Side-chain replacements in a minibinder against 2-C-methyl-D-erythritol 2,4-cyclodiphosphate synthase

The target is bacterial 2-C-methyl-D-erythritol 2,4-cyclodiphosphate synthase.

Target sequence: MKIRVGHGYDVHRWGSDKPLILGGVEIEHHQGLVAHSDGDVVLHAVTDAVLGALALGDIGQHFPDTDERYAGADSAELLSHAVSLCQEKEFKTGNIDVTIVAQAPKMAPHIDDMRSSIAQCLKTCIDNVNVKATTTEKLGFVGREEGIACHAVVLMESF

Starting binder sequence: NEELKKLKAARIAVRKEYRYIKFNGYGFKPGKGFYFYDEKDKKKAESLYQEYLALYKKVRKLLQ

In silico complex, binder last:
């Protein structure tokens, strides 16, 4: 059995009138994130982690904003496609640990729904998916509520 | 706040139906990219997404 580690990191600016979607879950908040897509910074970080584990580059290389073939795709569909690329190489998800770095809103009520959504995309069981959130104690761009960030660390395992 | 409860429930239901159509009727093909298998599903998903955004805005107004 081969094991590969991947890391993803993504940041989005606050300031849209779009719904806030994180980890596939709509979260009630007074504003959304600025993005060409649904703005799901969590699923973007997970996608980068999955691609990185197989040395397949990043989300921007696979799904350029300028490519009409990917227009209209939600972040969950981009992730599902990245997972299919890993499956073609005979790798599956081992486990994943996700950290949302945000001053607000509170993430705790939504954690289990995010875990469920991510597990569905990764084709793994919920016990392999952890999601946690932290503030930066009002420090930096996250603390000034200029944006939010997400880290994802994944183990991919050969069949 | 019964109006708000009804609007939130409708918003959730519409988003769920939208995601169901995307999950079951939307695929990827090399050379073509992402696409709906059936044009009827495409039109339905586009309509549901606009309805979702309208419900989202209504709920947001009531929370201000």

Every structure and every effect on binding described here comes from computation rather than experiment.

1. After K22Y, predicted binding of the target deteriorates relative to the starting design. K22, on the binder's first helix, lies against target E77 and forms a salt bridge with it. The tyrosine variant cannot be placed reliably, so its contacts are unknown, but removing a positive charge beside a glutamate is a plausible cost. The starting design remains the current lead.

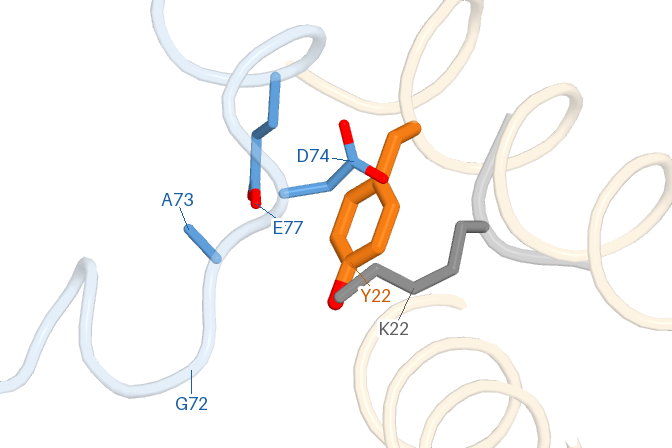
K22Y, with the old side chain in gray, the new one in orange, and target G72, A73, D74 and E77 in blue. The close-ups each come from a single predicted structure, whose polar contacts are dashed; the text goes by what most predictions agree on, which may be fewer bonds.

2. The Y26K form is predicted to perform better against the target than the current lead. On the binder's first strand, Y26 rests against target E77. Lysine keeps that contact and adds a salt bridge, suggesting that a charged partner suits this glutamate better than a neutral ring does. Y26K is carried forward.

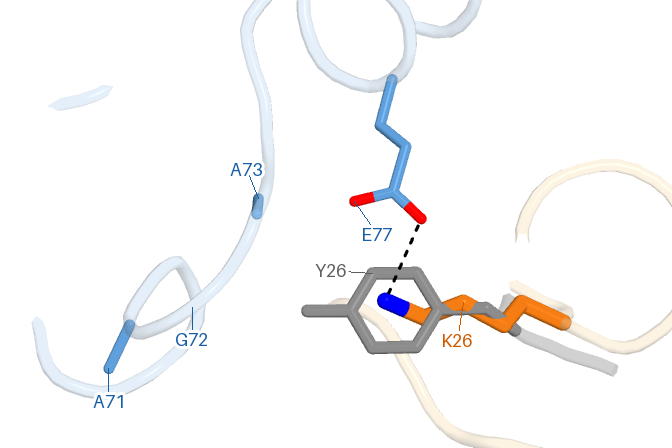
Y26K beside target A71, G72, A73 and E77.

3. For R11L, computed binding to the target is much lower. R11, on the binder's first helix, lies along target E26 and pairs with its charge, whereas the shorter, neutral leucine only grazes it. Binder K22 gains a hydrogen bond to the backbone of target G72, which apparently cannot make up for the missing salt bridge. R11 stays.

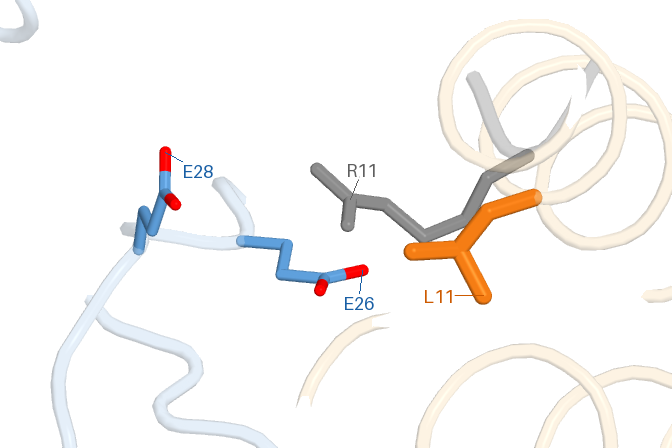
R11L with target E26 and E28.

4. A9V leaves the binder's modelled hold on the target about as it was. Neither alanine nor valine makes a lasting target contact from this first-helix position, which probably explains why the extra bulk matters little. The hydrogen bond from binder K22 to the target G72 backbone appears here too, without evident benefit. The current lead keeps A9.

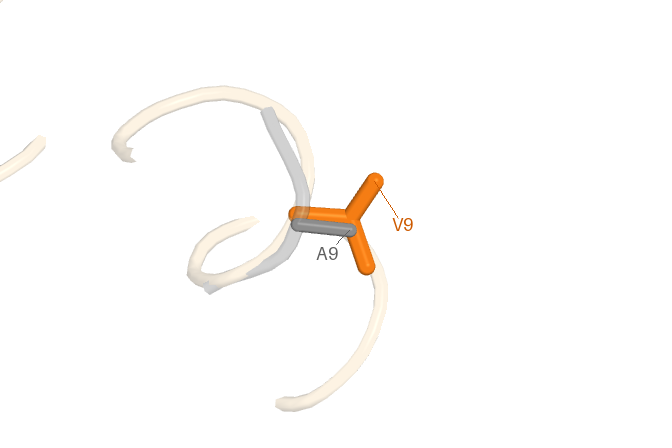
A9V, with no target residue near enough to draw.

5. Under G33I, predicted affinity moves sharply downward. G33, on the binder's second strand, only brushes target R69, while isoleucine settles against target F63, Y70, E77, L78 and H81. Binder R19 also gains a hydrogen bond to target S117. However, binder F28 and F34 both lose their packing against target H81, and binder K26 loses its packing against target E77. The new side chain seems to compete for a patch that its neighbours already cover. G33 is retained.

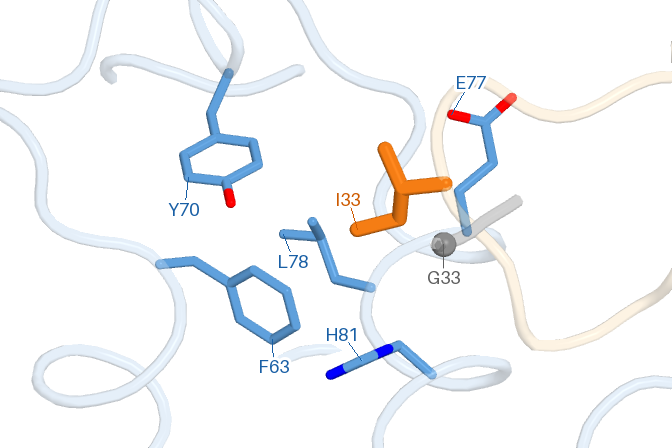
G33I with target F63, Y70, E77, L78 and H81, the old binder overlaid on the new pose.

6. Judged against the current lead, F34H confers diminished predicted binding. From the binder's second strand, F34 nestles among target Y70, E77, L78 and H81; histidine makes only glancing contact with E77 and H81. Packing also disappears between binder K26 and target E77 and between binder L63 and target E28, although binder R19 gains a hydrogen bond to target S117. A smaller, more polar ring probably fills this largely hydrophobic patch less well. The variant is dropped.

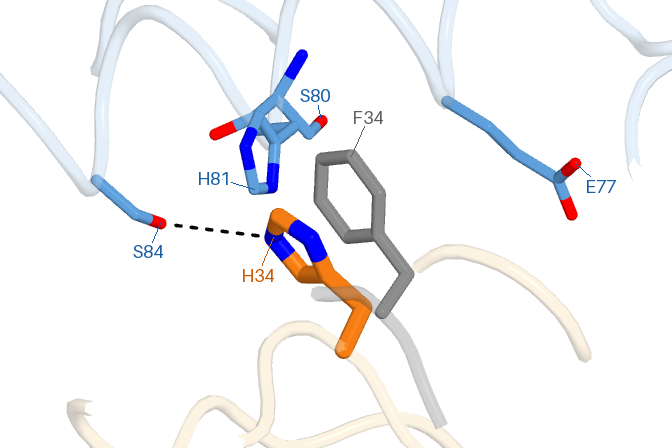
F34H with target E77, S80, H81 and S84, the old binder overlaid on the new pose.

7. After Y52I, modelled binding deteriorates greatly. Y52, on the binder's second helix, lies against target P19 and E26 and hydrogen-bonds to that glutamate. No dependable pose emerges for the variant. Isoleucine has neither a flat ring nor a hydroxyl, and either loss could contribute. Y52 stays.

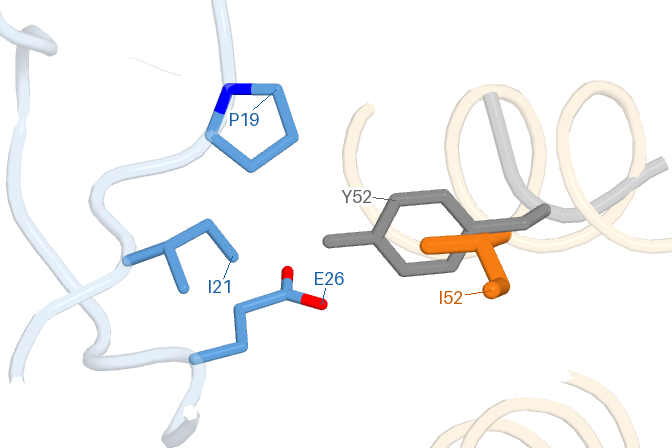
Y52I near target P19, I21 and E26.

8. The F34I form is expected to perform worse against the target than the current lead. Isoleucine preserves the contacts with target Y70, E77 and L78 but gives up target H81. Binder K26 loses both its packing and its salt bridge with target E77, and binder R11 no longer lies against target E26. Hydrophobic character alone appears insufficient at binder position 34, where the breadth of the phenyl ring may also help seat neighbouring residues. F34 is kept.

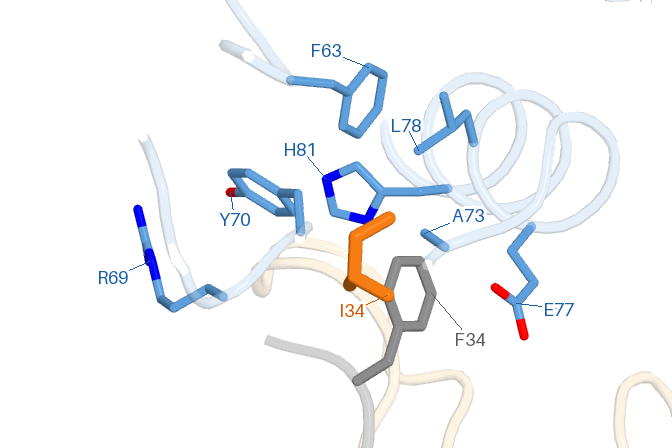
F34I among target F63, R69, Y70, A73, E77, L78 and H81.

9. For R15V, predicted binding is far lower. R15 extends from the binder's first helix to hydrogen-bond with the backbone of target G24 and rest against target E26. Valine has no persistent contact with the target, presumably because it is too short and its side chain cannot donate a hydrogen bond. The current lead is unchanged.

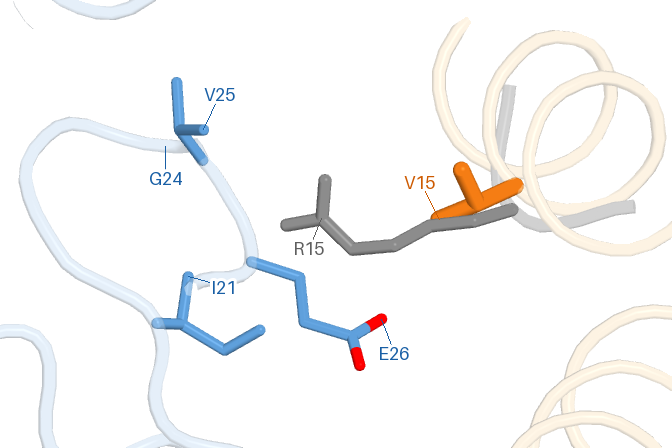
R15V with target I21, G24, V25 and E26.

10. F23V leaves the computed hold on the target looser than that of the current lead. At this position on the binder's first helix, both side chains merely skim target A76 and E77. Elsewhere, binder R15 gains contact with target I21, and binder K22 hydrogen-bonds to the target G72 backbone. These contacts do not explain the decline. F23 remains.

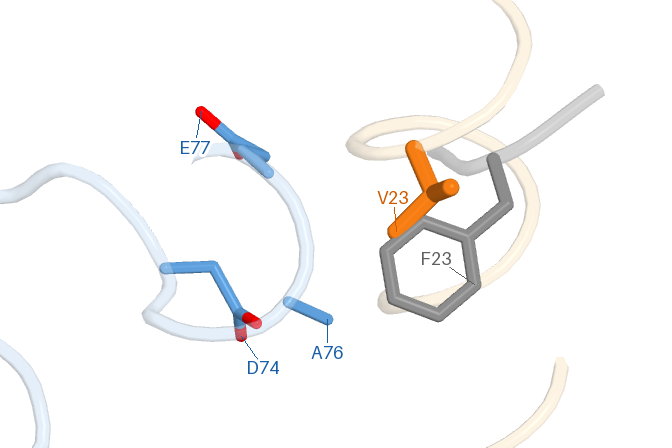
F23V beside target D74, A76 and E77.

11. Under F34D, the binder's expected affinity moves downward. Aspartate keeps none of the phenylalanine's contacts with target Y70, E77, L78 and H81, and the binder shifts on the target. Binder K26 loses its packing and salt bridge with target E77, and binder F28 comes away from target H81. In exchange, binder R15 meets target I21 and the backbone of binder G31 hydrogen-bonds to target S84. A short acid probably covers this patch poorly and may be repelled by target E77. The replacement is discarded.

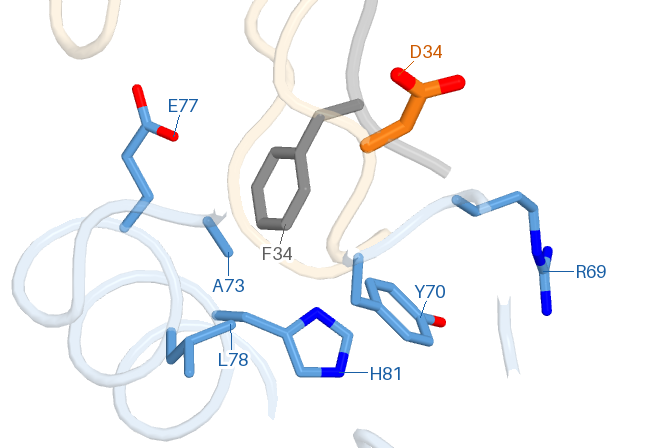
F34D with target R69, Y70, A73, E77, L78 and H81.

12. Compared with the current lead, K8R confers improved predicted binding. K8, on the binder's first helix, hardly reaches target E28, while arginine forms a salt bridge with it. The longer reach and broader charged group of arginine likely make this pairing possible, and it seems to outweigh the loss of packing between binder L63 and the same glutamate. The current lead becomes K8R/Y26K.

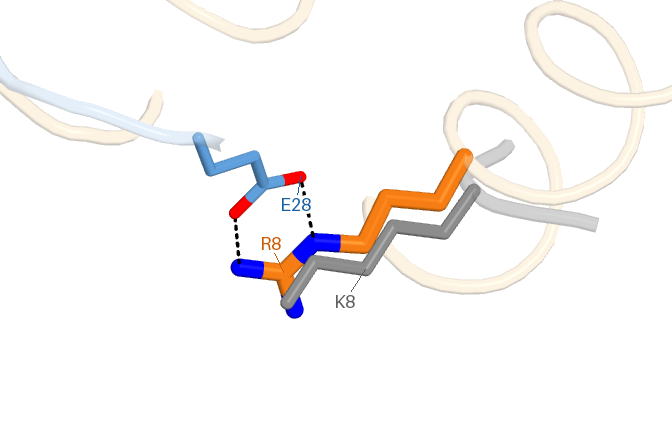
K8R and target E28.

13. After P30E, computed binding deteriorates. Neither residue makes a stable target contact from this binder loop. Binder F28 gains contact with target S80 as binder F23 loses it, and binder K26 gives up its packing and salt bridge with target E77. The effect is therefore probably indirect, with the rigid proline perhaps helping to position the nearby strand. P30 stays.

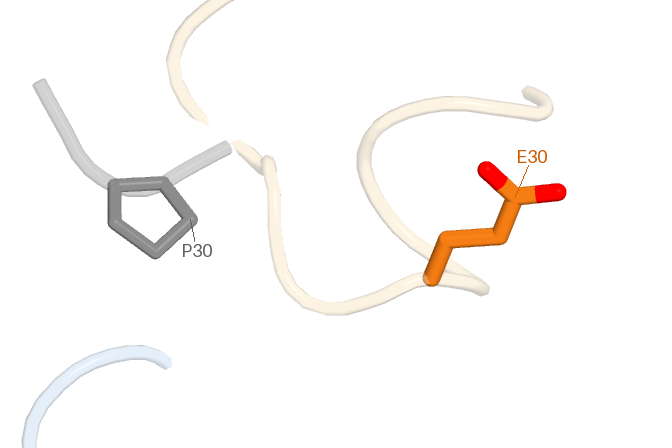
P30E, with the old binder overlaid on the new pose and no target residue near enough to draw.

14. The Y56Q form is predicted to perform far worse than the current lead. Y56, on the binder's second helix, covers target K18 and P19 and hydrogen-bonds to the backbone of target D17 and K18. The variant's placement is too uncertain to assign contacts. Glutamine can still form hydrogen bonds, so loss of the aromatic surface is the likelier cause. The variant is set aside.

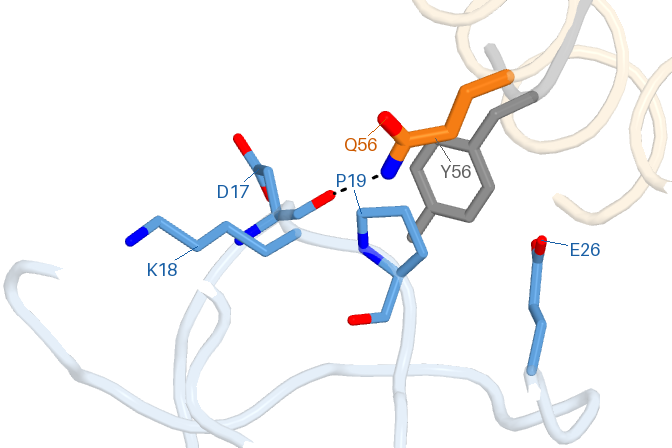
Y56Q near target D17, K18, P19 and E26.

15. For R15L, modelled binding is much lower. Leucine loses the arginine's hydrogen bond to the target G24 backbone and makes only faint contact with target E26. Binder R19 picks up a bond to that backbone without rescuing the variant. Together with R15V, this suggests that binder position 15 needs length and a hydrogen-bond donor, and perhaps a positive charge near target E26. R15 is retained.

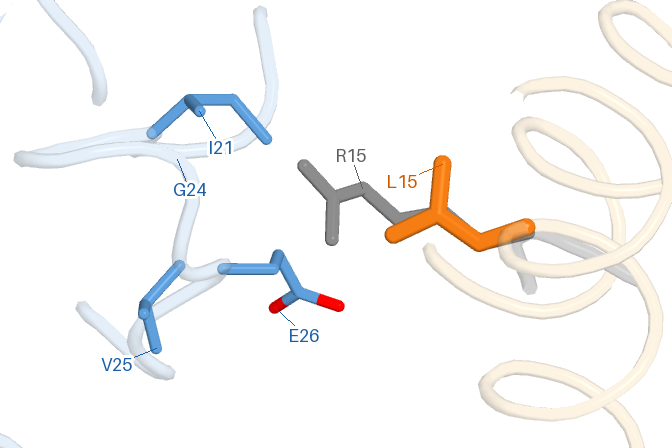
R15L with target I21, G24, V25 and E26.

16. L53M leaves the binder's predicted hold on the target tighter. Both side chains rest on target P19 from the binder's second helix, so the contacts alone do not account for the gain. The flexible, unbranched methionine may fit the proline ring more closely. The current lead is now K8R/Y26K/L53M.

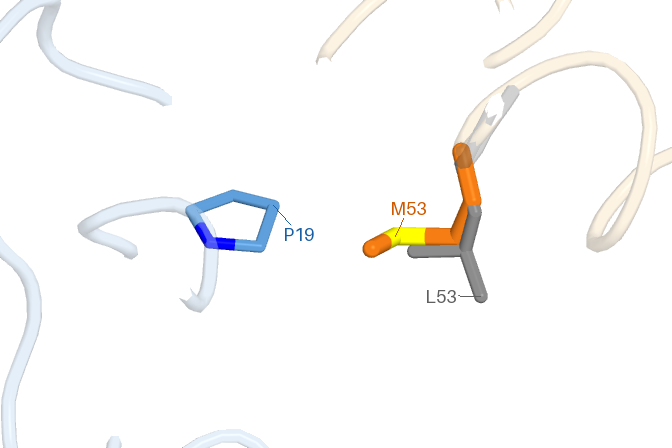
L53M beside target P19.

17. Under P30W/K32Q, computed affinity moves downward. Where the binder's proline has no regular partner, tryptophan reaches target F63, Y70 and H81; binder position 32 only brushes target R69 with either side chain. Binder Y18 and R19 gain hydrogen bonds to target D74 and S117, respectively, and binder L63 regains target E28. Against this, binder R11 and K26 lose their packing with target E28 and E77, respectively, and binder K22 loses its bond to the target G72 backbone. The new contacts may come at the expense of more useful ones, but the effects of the two replacements cannot be separated. Neither is kept.

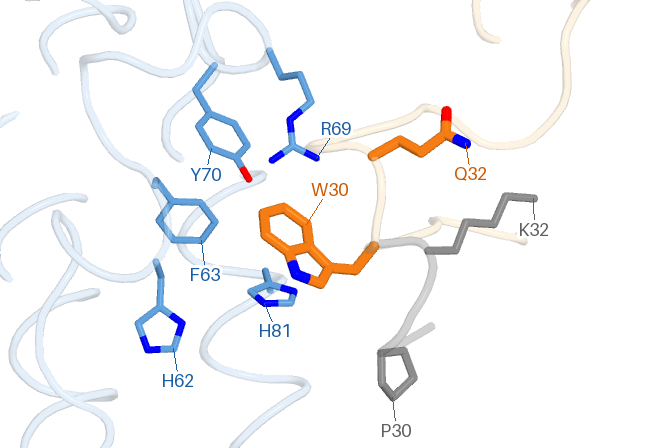
P30W/K32Q with target H62, F63, R69, Y70 and H81, the old binder overlaid on the new pose.

18. Judged against the current lead, R19K/Y56F confers improved modelled binding. On the binder's first helix, R19 only skirts target G24, D74, A76 and S117, whereas lysine hydrogen-bonds to the G24 backbone. Binder F56 still covers target K18 and P19 but lacks the tyrosine's hydrogen bonds. Binder Y18 gains a hydrogen bond to target D74, while binder R60 moves a backbone hydrogen bond from target H30 to H29 and stops lying against target D17. Neither replacement can be credited alone, though the contrast with Y56Q suggests that the ring matters more than the hydroxyl. Both are carried forward.

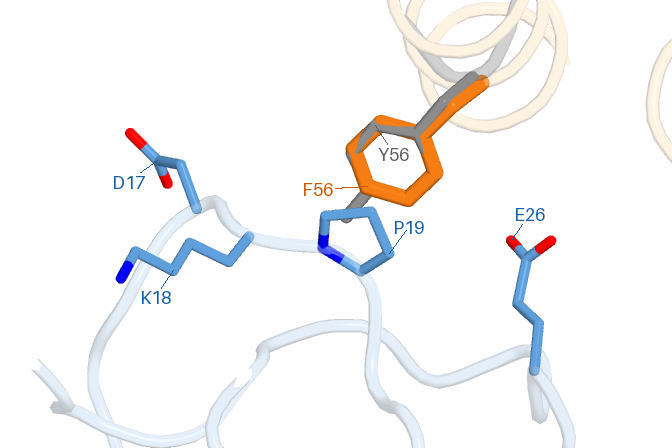
Y56F with target D17, K18, P19 and E26.

19. After R11K, predicted binding remains comparable to that of the current lead. Binder R11 now lies against target E26 and E28 and forms salt bridges with both. Lysine keeps both bridges and loses only the packing against E28, while binder R60 gains a hydrogen bond to the target K18 backbone. Set beside R11L, this points to a long, positively charged side chain as the main requirement. The current lead keeps R11.

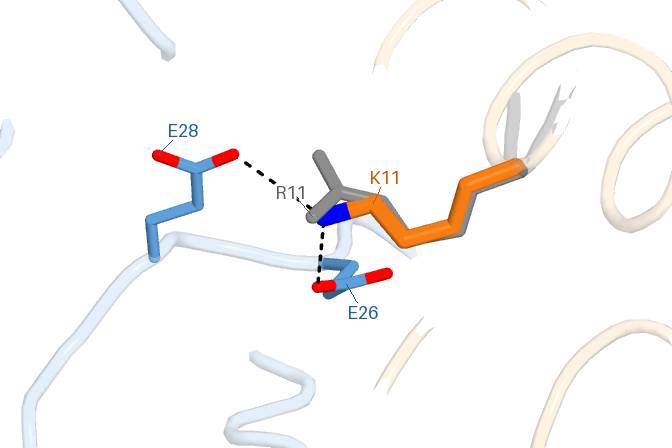
R11K beside target E26 and E28.

The best design overall is K8R/R19K/Y26K/L53M/Y56F. It is predicted to bind far better than the starting design, and its interface is modelled with confidence.

Final binder sequence: NEELKKLRAARIAVRKEYKYIKFNGKGFKPGKGFYFYDEKDKKKAESLYQEYMALFKKVRKLLQ

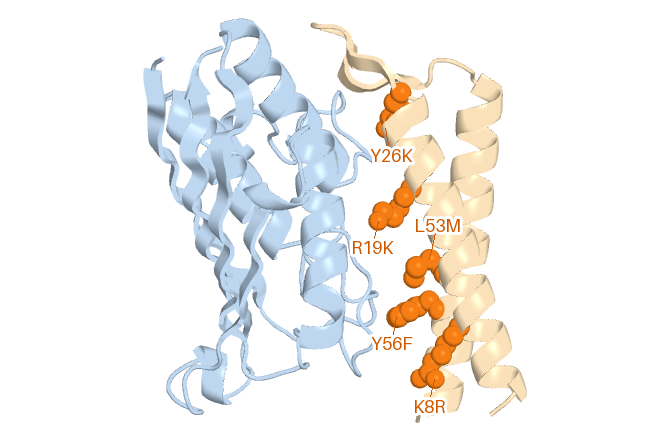
The whole final complex, with the target in pale blue, the binder in pale orange and the side chains that differ from the start as orange spheres.

The predictions favor long, positively charged side chains facing two acidic areas of the target. Binder R8 and R11 serve the area formed by target E26 and E28, with arginine preferred at position 8 and either arginine or lysine suitable at 11. Binder K22 and K26 serve target E77, with K22 and Y18 also engaging target D74. The target backbone takes hydrogen bonds from long donors: binder R15 and K19 at target G24, and binder R60 at target D17 and H29.

They also favor aromatic and nonpolar cover on two patches. Binder F28 and F34 occupy the surface around target Y70 and H81, with phenylalanine preferred to histidine, isoleucine or aspartate at 34. Binder Y52, M53 and F56 surround target P19, and position 56 appears able to do without a hydroxyl. Phenylalanine is also preferred to valine at binder position 23, which in the final model lies against target A76, S80, Q120 and C121.

In the binder, the predictions argue against removing the charge at 11, 15 or 22, giving up the rings at 23, 34, 52 or 56, or placing a bulky residue at G33, and they suggest leaving P30 alone. A replacement that adds contacts of its own can still lower predicted affinity, so it is worth checking what its neighbours lose, especially binder K26 at target E77.